The target is the mannitol-specific enzyme IIA component from Micrococcales, a phosphate relay protein of the bacterial sugar uptake system. The site is a surface of helices and loops, with a strand at one edge, and the binder is a 118-residue nanobody.

Target sequence: MSAENTAADSTAADTSSEILQPTNVIARGTATSRDEAIREAGQLLVASGAVRADYIDSMFEREASVSTYMGNYLAIPHGTNKAKESILRSSLSIVRYPEPIDWNGKPVRFAVGIAGLNNEHLQILSKIAVVFSDEDEVQRLLDAGSSEEMFTLLEEVNEP

Starting nanobody: QVQLQESGGGLVQPGGSLRLSCAASGSISIVFSEGWYRQVPGKERELVATIYLAGSTDFADSARGRFTISRGNAKNTVYLQMNNLKPEDTAVYYCWSLHYNYGEEETWGQGTQVTVSS

Modelled complex:
Amino acid sequence: MSAENTAADSTAADTSSEILQPTNVIARGTATSRDEAIREAGQLLVASGAVRADYIDSMFEREASVSTYMGNYLAIPHGTNKAKESILRSSLSIVRYPEPIDWNGKPVRFAVGIAGLNNEHLQILSKIAVVFSDEDEVQRLLDAGSSEEMFTLLEEVNEP
Amino acid sequence: QVQLQESGGGLVQPGGSLRLSCAASGSISIVFSEGWYRQVPGKERELVATIYLAGSTDFADSARGRFTISRGNAKNTVYLQMNNLKPEDTAVYYCWSLHYNYGEEETWGQGTQVTVSS
């Protein structure tokens, strides 16, 4: 079976330049630990072609310095400043977990993998901050029944 | 370059209160987290309080219930309200910020002394 079958689930929002692609939104992540969640979010960025595989190593390095826990069930695993050479295009991955992951004693239900190129870091971070600072929006994301519903709630991330 | 400047430290009796202020100068595009650490001579700095990107706050166990952290109406100002102070709160308090400015960076203030003594 050819790879075309997997592309059909993203046709409504499929542009290779979008920061958040529907295939990078996972409503039920499988990780049960912090490090597994970082890898899961990072591997979506690798699989979509946004980053080289060594970006994941830098994501672990970055988490080890100052945790990327950002409140309201959010962590934003991303690479170190020097990892920018491993980023091929700006991208996000978003993985929701059915149970909170213990993130250095903090509850994480959303691991948002971030790769930013050409000053897009600010725009990405600002949009994530707007969404996750609104407790009603976070609750809607927690209650979403599918990855498609989650993507719809987050589509403003792709706005210029 | 971002610079952080603390103020509001001083000498206070047990049970008293102090309000620390941290003013940031320079260009800051976004703040991932910011807050306060403290250090007793001969020991490592320890976290006291944090405000996260998403707006929630967190506290060390020793501070929970007695301290509050808030952002000021003016941008780039963070306050630590310390109530019911105890001698073990005596330390140098450092403002700290993890922010984005041509890359992610961490900035520390120079510190302000808090002394709780009768």

All structures and binding effects here are computed predictions, not experimental findings. Numbering is sequential along each chain rather than by an antibody scheme. Substitutions are always in the binder, and each variant is built on the incumbent, the best design so far.

## Variant 1: Phe32His + Asp58Ser

Phe32 in CDR1 packs against target Met70, Ile76 and Leu125, while Asp58 in CDR2 forms a salt bridge with target Lys106. The binder bearing both substitutions is predicted to engage the target far less tightly than the incumbent does. No reliable pose emerges, so either the lost hydrophobic packing or the lost charge could be responsible.

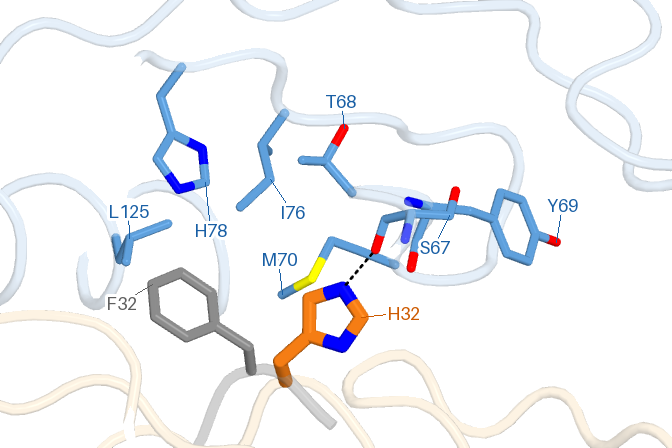
Phe32His near target Met70, Ile76 and Leu125, with the old side chain gray, the new one orange and target residues blue. Throughout, dashed lines are the polar contacts of just the one model drawn; some don't hold up in repeat predictions, and the text doesn't count them.

## Variant 2: Tyr100His

Tyr100 in CDR3 hydrogen-bonds to target His121 and packs against it and Leu122. Compared with the incumbent, this variant shows a large loss of predicted affinity. His100 touches only Leu122, suggesting that contact with His121 matters.

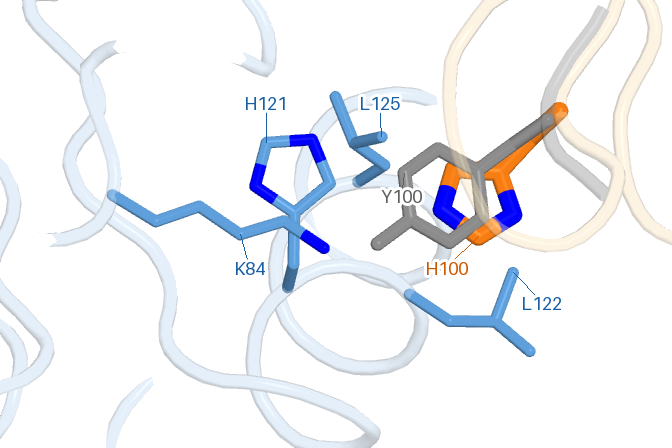
Tyr100His with target His121, Leu122 and Leu125.

## Variant 3: Ala54Asp + Glu104Arg

Ala54 in CDR2 lies against target Gly71, Asn72 and Phe132, with backbone hydrogen bonds to Met70 and Asn72. Glu104 in CDR3 pairs with target Arg62 and hydrogen-bonds to His78 and Asn81. The pair sharply weakens modelled affinity. The pose shifts, Asp54 leaves Phe132, and Arg104 loses all the glutamate's partners. Repulsion from Arg62 is plausible, though Asp54 may contribute.

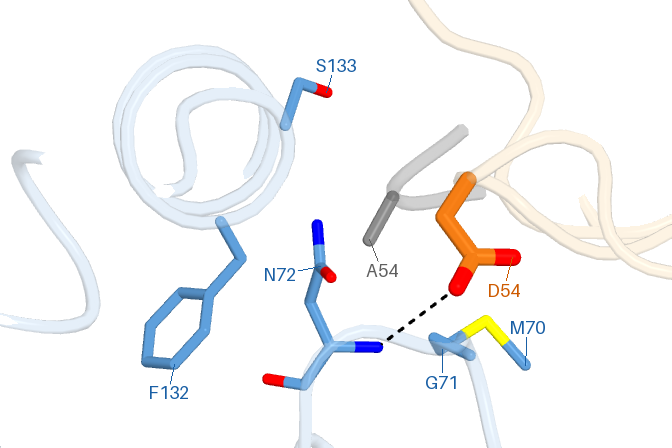
Ala54Asp with target Gly71, Asn72 and Phe132.

## Variant 4: Leu98Gln + Glu106Met

In CDR3, Leu98 rests on target Val66, which Glu106 only grazes. After these substitutions, the binder is expected to lose affinity relative to the incumbent. Both new residues touch Val66, but the pose moves and binder Glu104 loses its bonds to target His78 and Asn81, which may explain the drop.

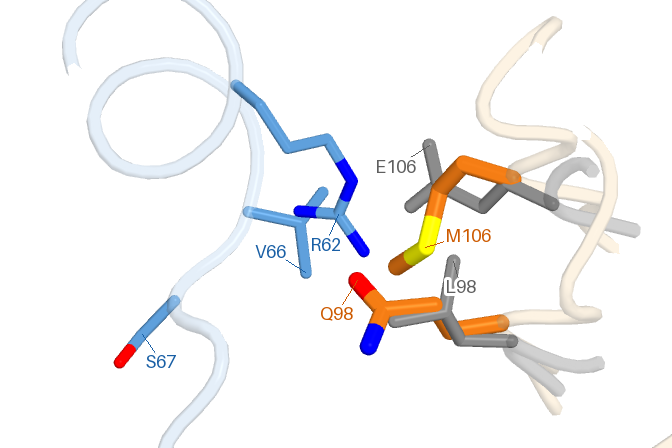
Leu98Gln + Glu106Met with target Arg62 and Val66.

## Variant 5: Tyr52Ser + Glu106Asp

Tyr52 in CDR2 covers target Tyr69, Met70 and Gly71, whereas binder Glu106 sits at the fringe. Modelling suggests that the binder loses much of its affinity. There is no dependable pose to inspect. Removing the aromatic ring is the likelier cause, but it is not tested alone.

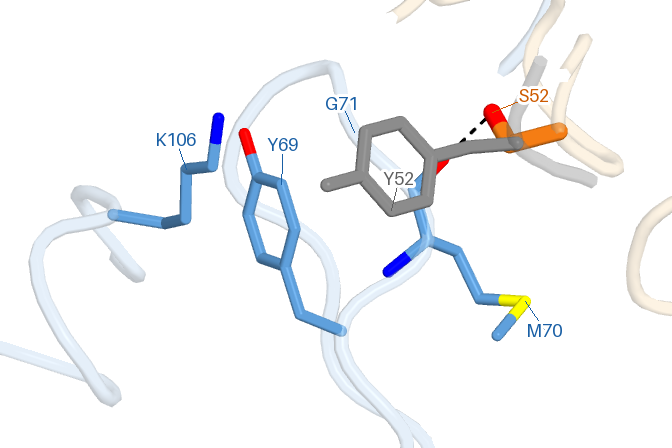
Tyr52Ser near target Tyr69, Met70 and Gly71.

## Variant 6: Ser29Met + Leu98Phe

Ser29 in CDR1 touches target Leu122, and Leu98 touches target Val66. This variant is predicted to bind about as tightly as the incumbent, which stays. Both contacts survive and Phe98 also reaches target Arg62, while binder Glu104 loses its backbone bond to target Asn81. The extra bulk appears tolerated.

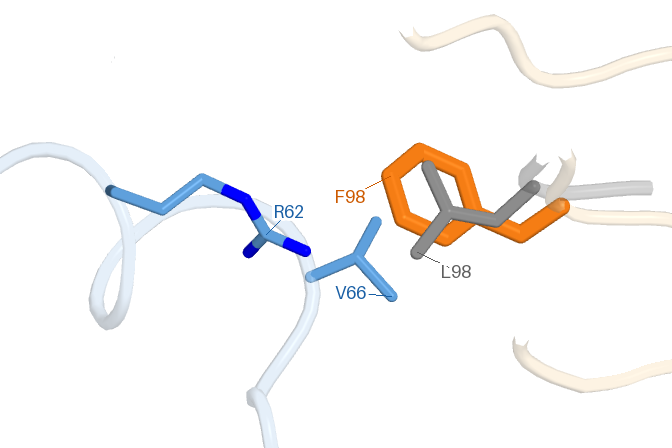
Leu98Phe with target Arg62 and Val66.

## Variant 7: Glu104Gln

This substitution neutralizes the partner of target Arg62, His78 and Asn81 while preserving its size. Against the incumbent, computed affinity falls steeply. The pose shifts and Gln104 makes no lasting contact. Since glutamine can still hydrogen-bond, the negative charge is probably what holds this loop to the target.

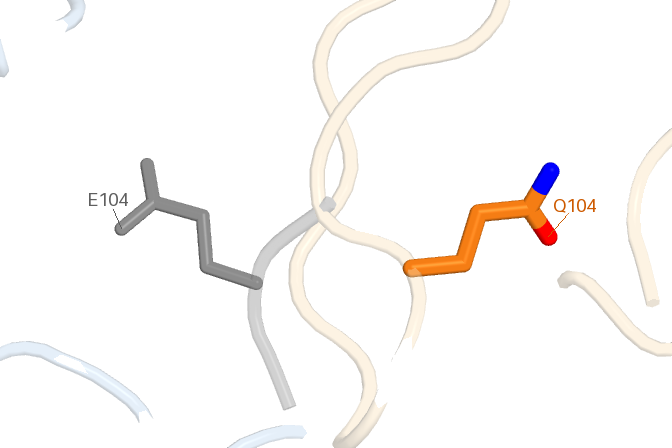
Glu104Gln, with the old binder laid onto the new pose and no target residue close enough to draw.

## Variant 8: Phe32Leu + Ala54Leu

Phe32 sits on target Met70, Ile76 and Leu125, and Ala54 beside target Gly71, Asn72 and Phe132. Together the substitutions improve predicted affinity, and this becomes the incumbent.

Leu32 keeps Met70 and Leu125 but releases Ile76. Leu54 retains the backbone bond to Met70, loses the one to Asn72, and adds packing against target Met70, Leu74, Ala129 and Ser133. It seems to fill a largely hydrophobic pocket that alanine leaves partly empty, although neither substitution is isolated. Binder Tyr100 now also touches target Leu125.

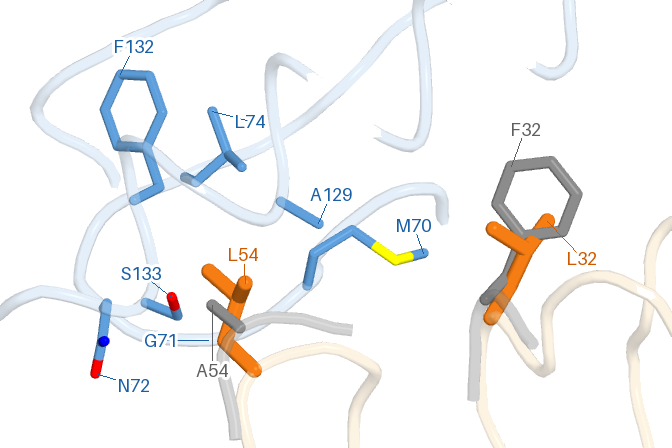
Ala54Leu + Phe32Leu with target Met70, Leu74, Ala129, Phe132 and Ser133.

## Variant 9: Tyr52Trp

Tyr52 now rests on target Tyr69 and Met70. After the substitution, the binder is expected to roughly match the incumbent, so it is not kept. Trp52 holds both contacts and reaches target Lys106. Either aromatic ring seems adequate.

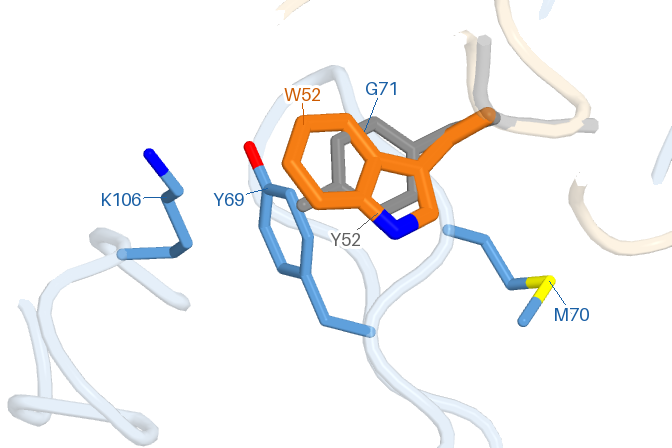
Tyr52Trp with target Tyr69, Met70 and Lys106.

## Variant 10: Tyr100Gln

Tyr100 packs against target His121, Leu122 and Leu125. Modelling suggests that the binder roughly retains its affinity, and the incumbent stands. Gln100 keeps His121 and Leu125, so a ring looks dispensable. Unlike the earlier histidine, it still touches His121, though the two are tested in different backgrounds.

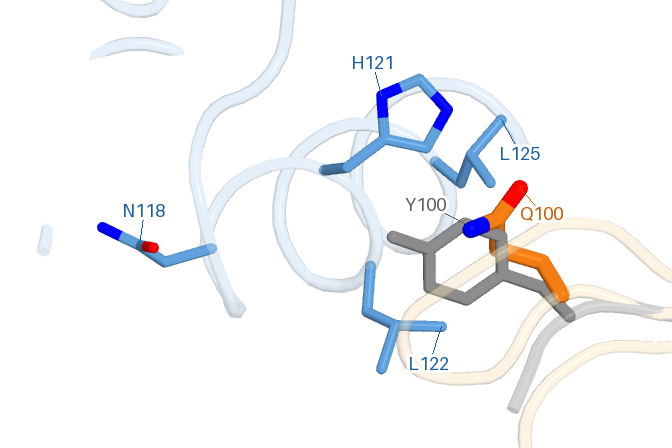
Tyr100Gln with target His121, Leu122 and Leu125.

## Variant 11: Leu32Glu + Leu53Met

Leu32 touches target Met70 and Leu125, and Leu53 in CDR2 touches target Met70 and Ala129. This binder is predicted to engage far less tightly than the incumbent. Met53 preserves the leucine's contacts, while Glu32 gains a salt bridge to target Arg62 but abandons Leu125. The ion pair probably cannot repay the cost of placing a charge on a hydrophobic patch.

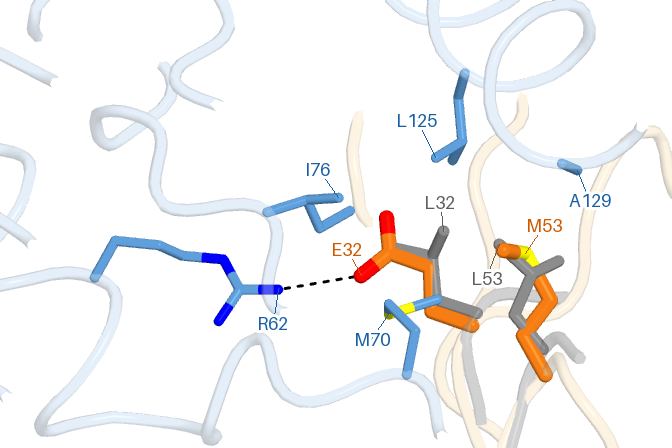
Leu32Glu + Leu53Met with target Arg62, Met70, Leu125 and Ala129.

## Variant 12: Leu54His

Leu54 occupies the pocket between target Met70 and Phe132. Compared with the incumbent, the variant shows little change in predicted affinity and is not adopted. His54 loses target Leu74 but keeps much of the packing and hydrogen-bonds to the backbone of Met70, Gly71 and Phe132. A polar residue apparently works if it fills the space and finds partners.

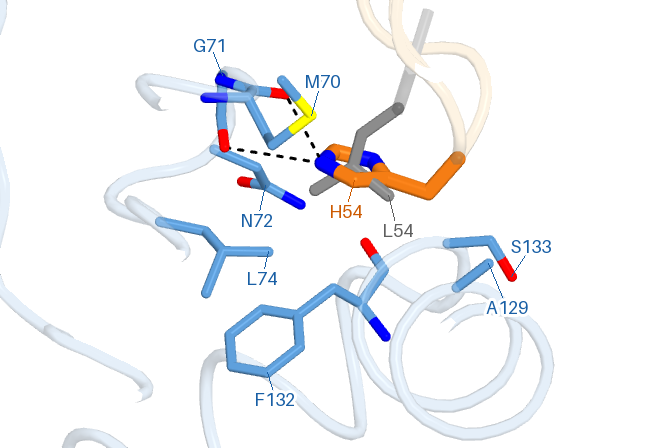
Leu54His with target Met70, Gly71, Leu74 and Phe132.

## Variant 13: Leu53Tyr

Leu53 lies against target Met70 and Ala129. The substitution weakens computed affinity. Tyr53 keeps both contacts, but binder Leu32 loses target Leu125 and binder Leu54 loses target Ala129. The larger ring may push its neighbours off the helix.

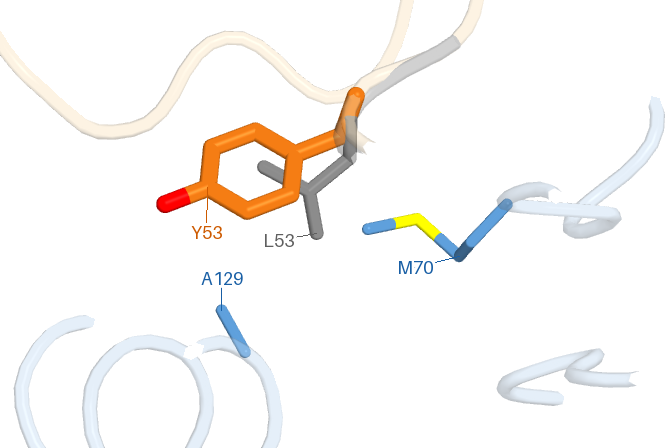
Leu53Tyr with target Met70 and Ala129.

## Variant 14: Ile30Phe + Tyr52Trp

Ile30 in CDR1 touches target Leu122 and Leu125, and Tyr52 touches target Tyr69 and Met70. After both substitutions, expected affinity is about level with the incumbent, which remains. Phe30 adds target Ser126 and Trp52 adds target Lys106, while binder Leu54 loses target Ala129. Enlarging these residues seems to bring no net benefit.

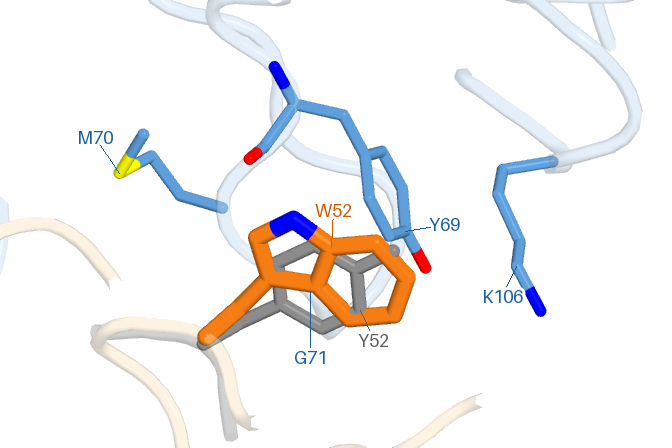
Tyr52Trp with target Tyr69, Met70, Gly71 and Lys106.

## Variant 15: Leu32Ser + Tyr100Asp

Both old residues touch target Leu125, with Leu32 also on Met70 and Tyr100 on His121 and Leu122. Modelling suggests a large loss of affinity. Ser32 keeps only Met70. Asp100 hydrogen-bonds to His121 and touches Leu125 but leaves Leu122. These short polar side chains probably cover the helix poorly, and either could be responsible.

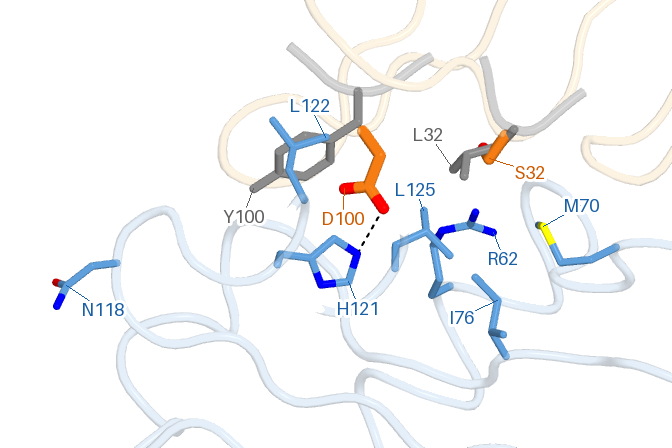
Tyr100Asp + Leu32Ser with target Met70, His121, Leu122 and Leu125.

## Variant 16: Ser56Asp

Ser56 in CDR2 only brushes target Gly71. The binder bearing Asp56 is predicted to engage more tightly than the incumbent and replaces it.

Asp56 packs against and hydrogen-bonds to target Tyr69, and takes over the salt bridge to target Lys106 from binder Asp58. Binder Thr57 gains a backbone bond to that lysine, while Leu53 and Leu54 lose target Ala129. The gain likely comes from giving a nearly idle position a charge that suits both tyrosine and lysine.

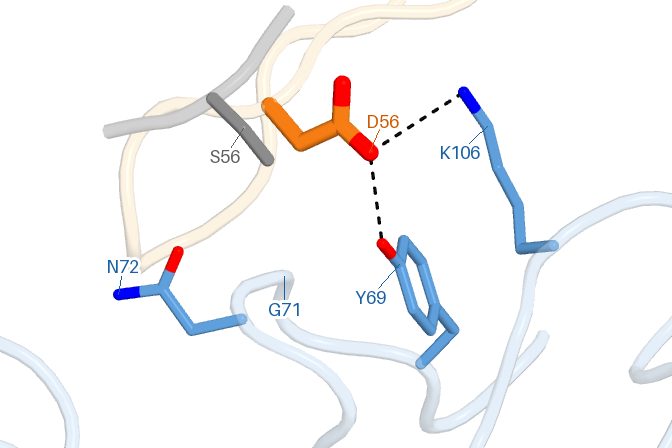
Ser56Asp with target Tyr69, Gly71 and Lys106.

## Variant 17: Leu53Tyr + Leu54Ser

Leu53 touches target Met70, and Leu54 fills the pocket lined by target Met70, Leu74 and Phe132. Compared with the incumbent, this variant shows a large loss of predicted affinity. Tyr53 reaches target Ala129, and Ser54 bonds to the Met70 backbone but packs only against target Gly71. Emptying the pocket probably compounds the penalty seen with Tyr53 alone.

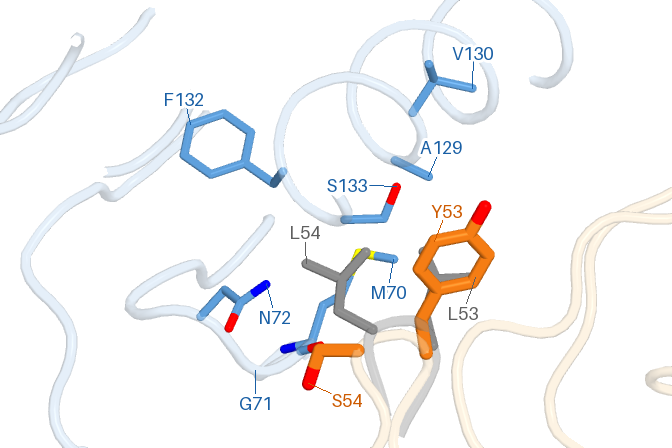
Leu54Ser + Leu53Tyr with target Met70, Gly71, Ala129 and Phe132.

## What this target wants

The best design is variant 16, carrying Phe32Leu + Ala54Leu + Ser56Asp. It has a confidently modelled interface and is predicted to bind better than the starting nanobody.

Final sequence: QVQLQESGGGLVQPGGSLRLSCAASGSISIVLSEGWYRQVPGKERELVATIYLLGDTDFADSARGRFTISRGNAKNTVYLQMNNLKPEDTAVYYCWSLHYNYGEEETWGQGTQVTVSS

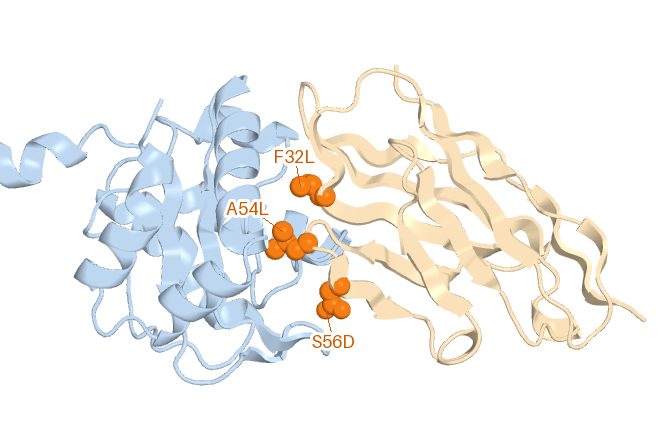
The final complex, with the target pale blue, the binder pale orange and side chains that differ from the start as orange spheres.

The predictions favor a hydrophobic centre flanked by acidic residues. On the binder, that means a nonpolar residue at 32 against target Met70 and Leu125, an aromatic at 52 over target Tyr69, and leucine or histidine at 54 filling the pocket by target Phe132. Position 100 does well with tyrosine or glutamine packed against target His121. At the flanks, binder Glu104 pairs with target Arg62, and binder Asp56 with target Tyr69 and Lys106.

The predictions disfavor neutralizing Glu104, tyrosine at 53 and histidine at 100. Polar residues at 32, serine at 52, and serine or aspartate at 54 also look risky, though each appears only alongside another substitution. Extra bulk at 29, 30, 52 and 98 is tolerated without a predicted gain.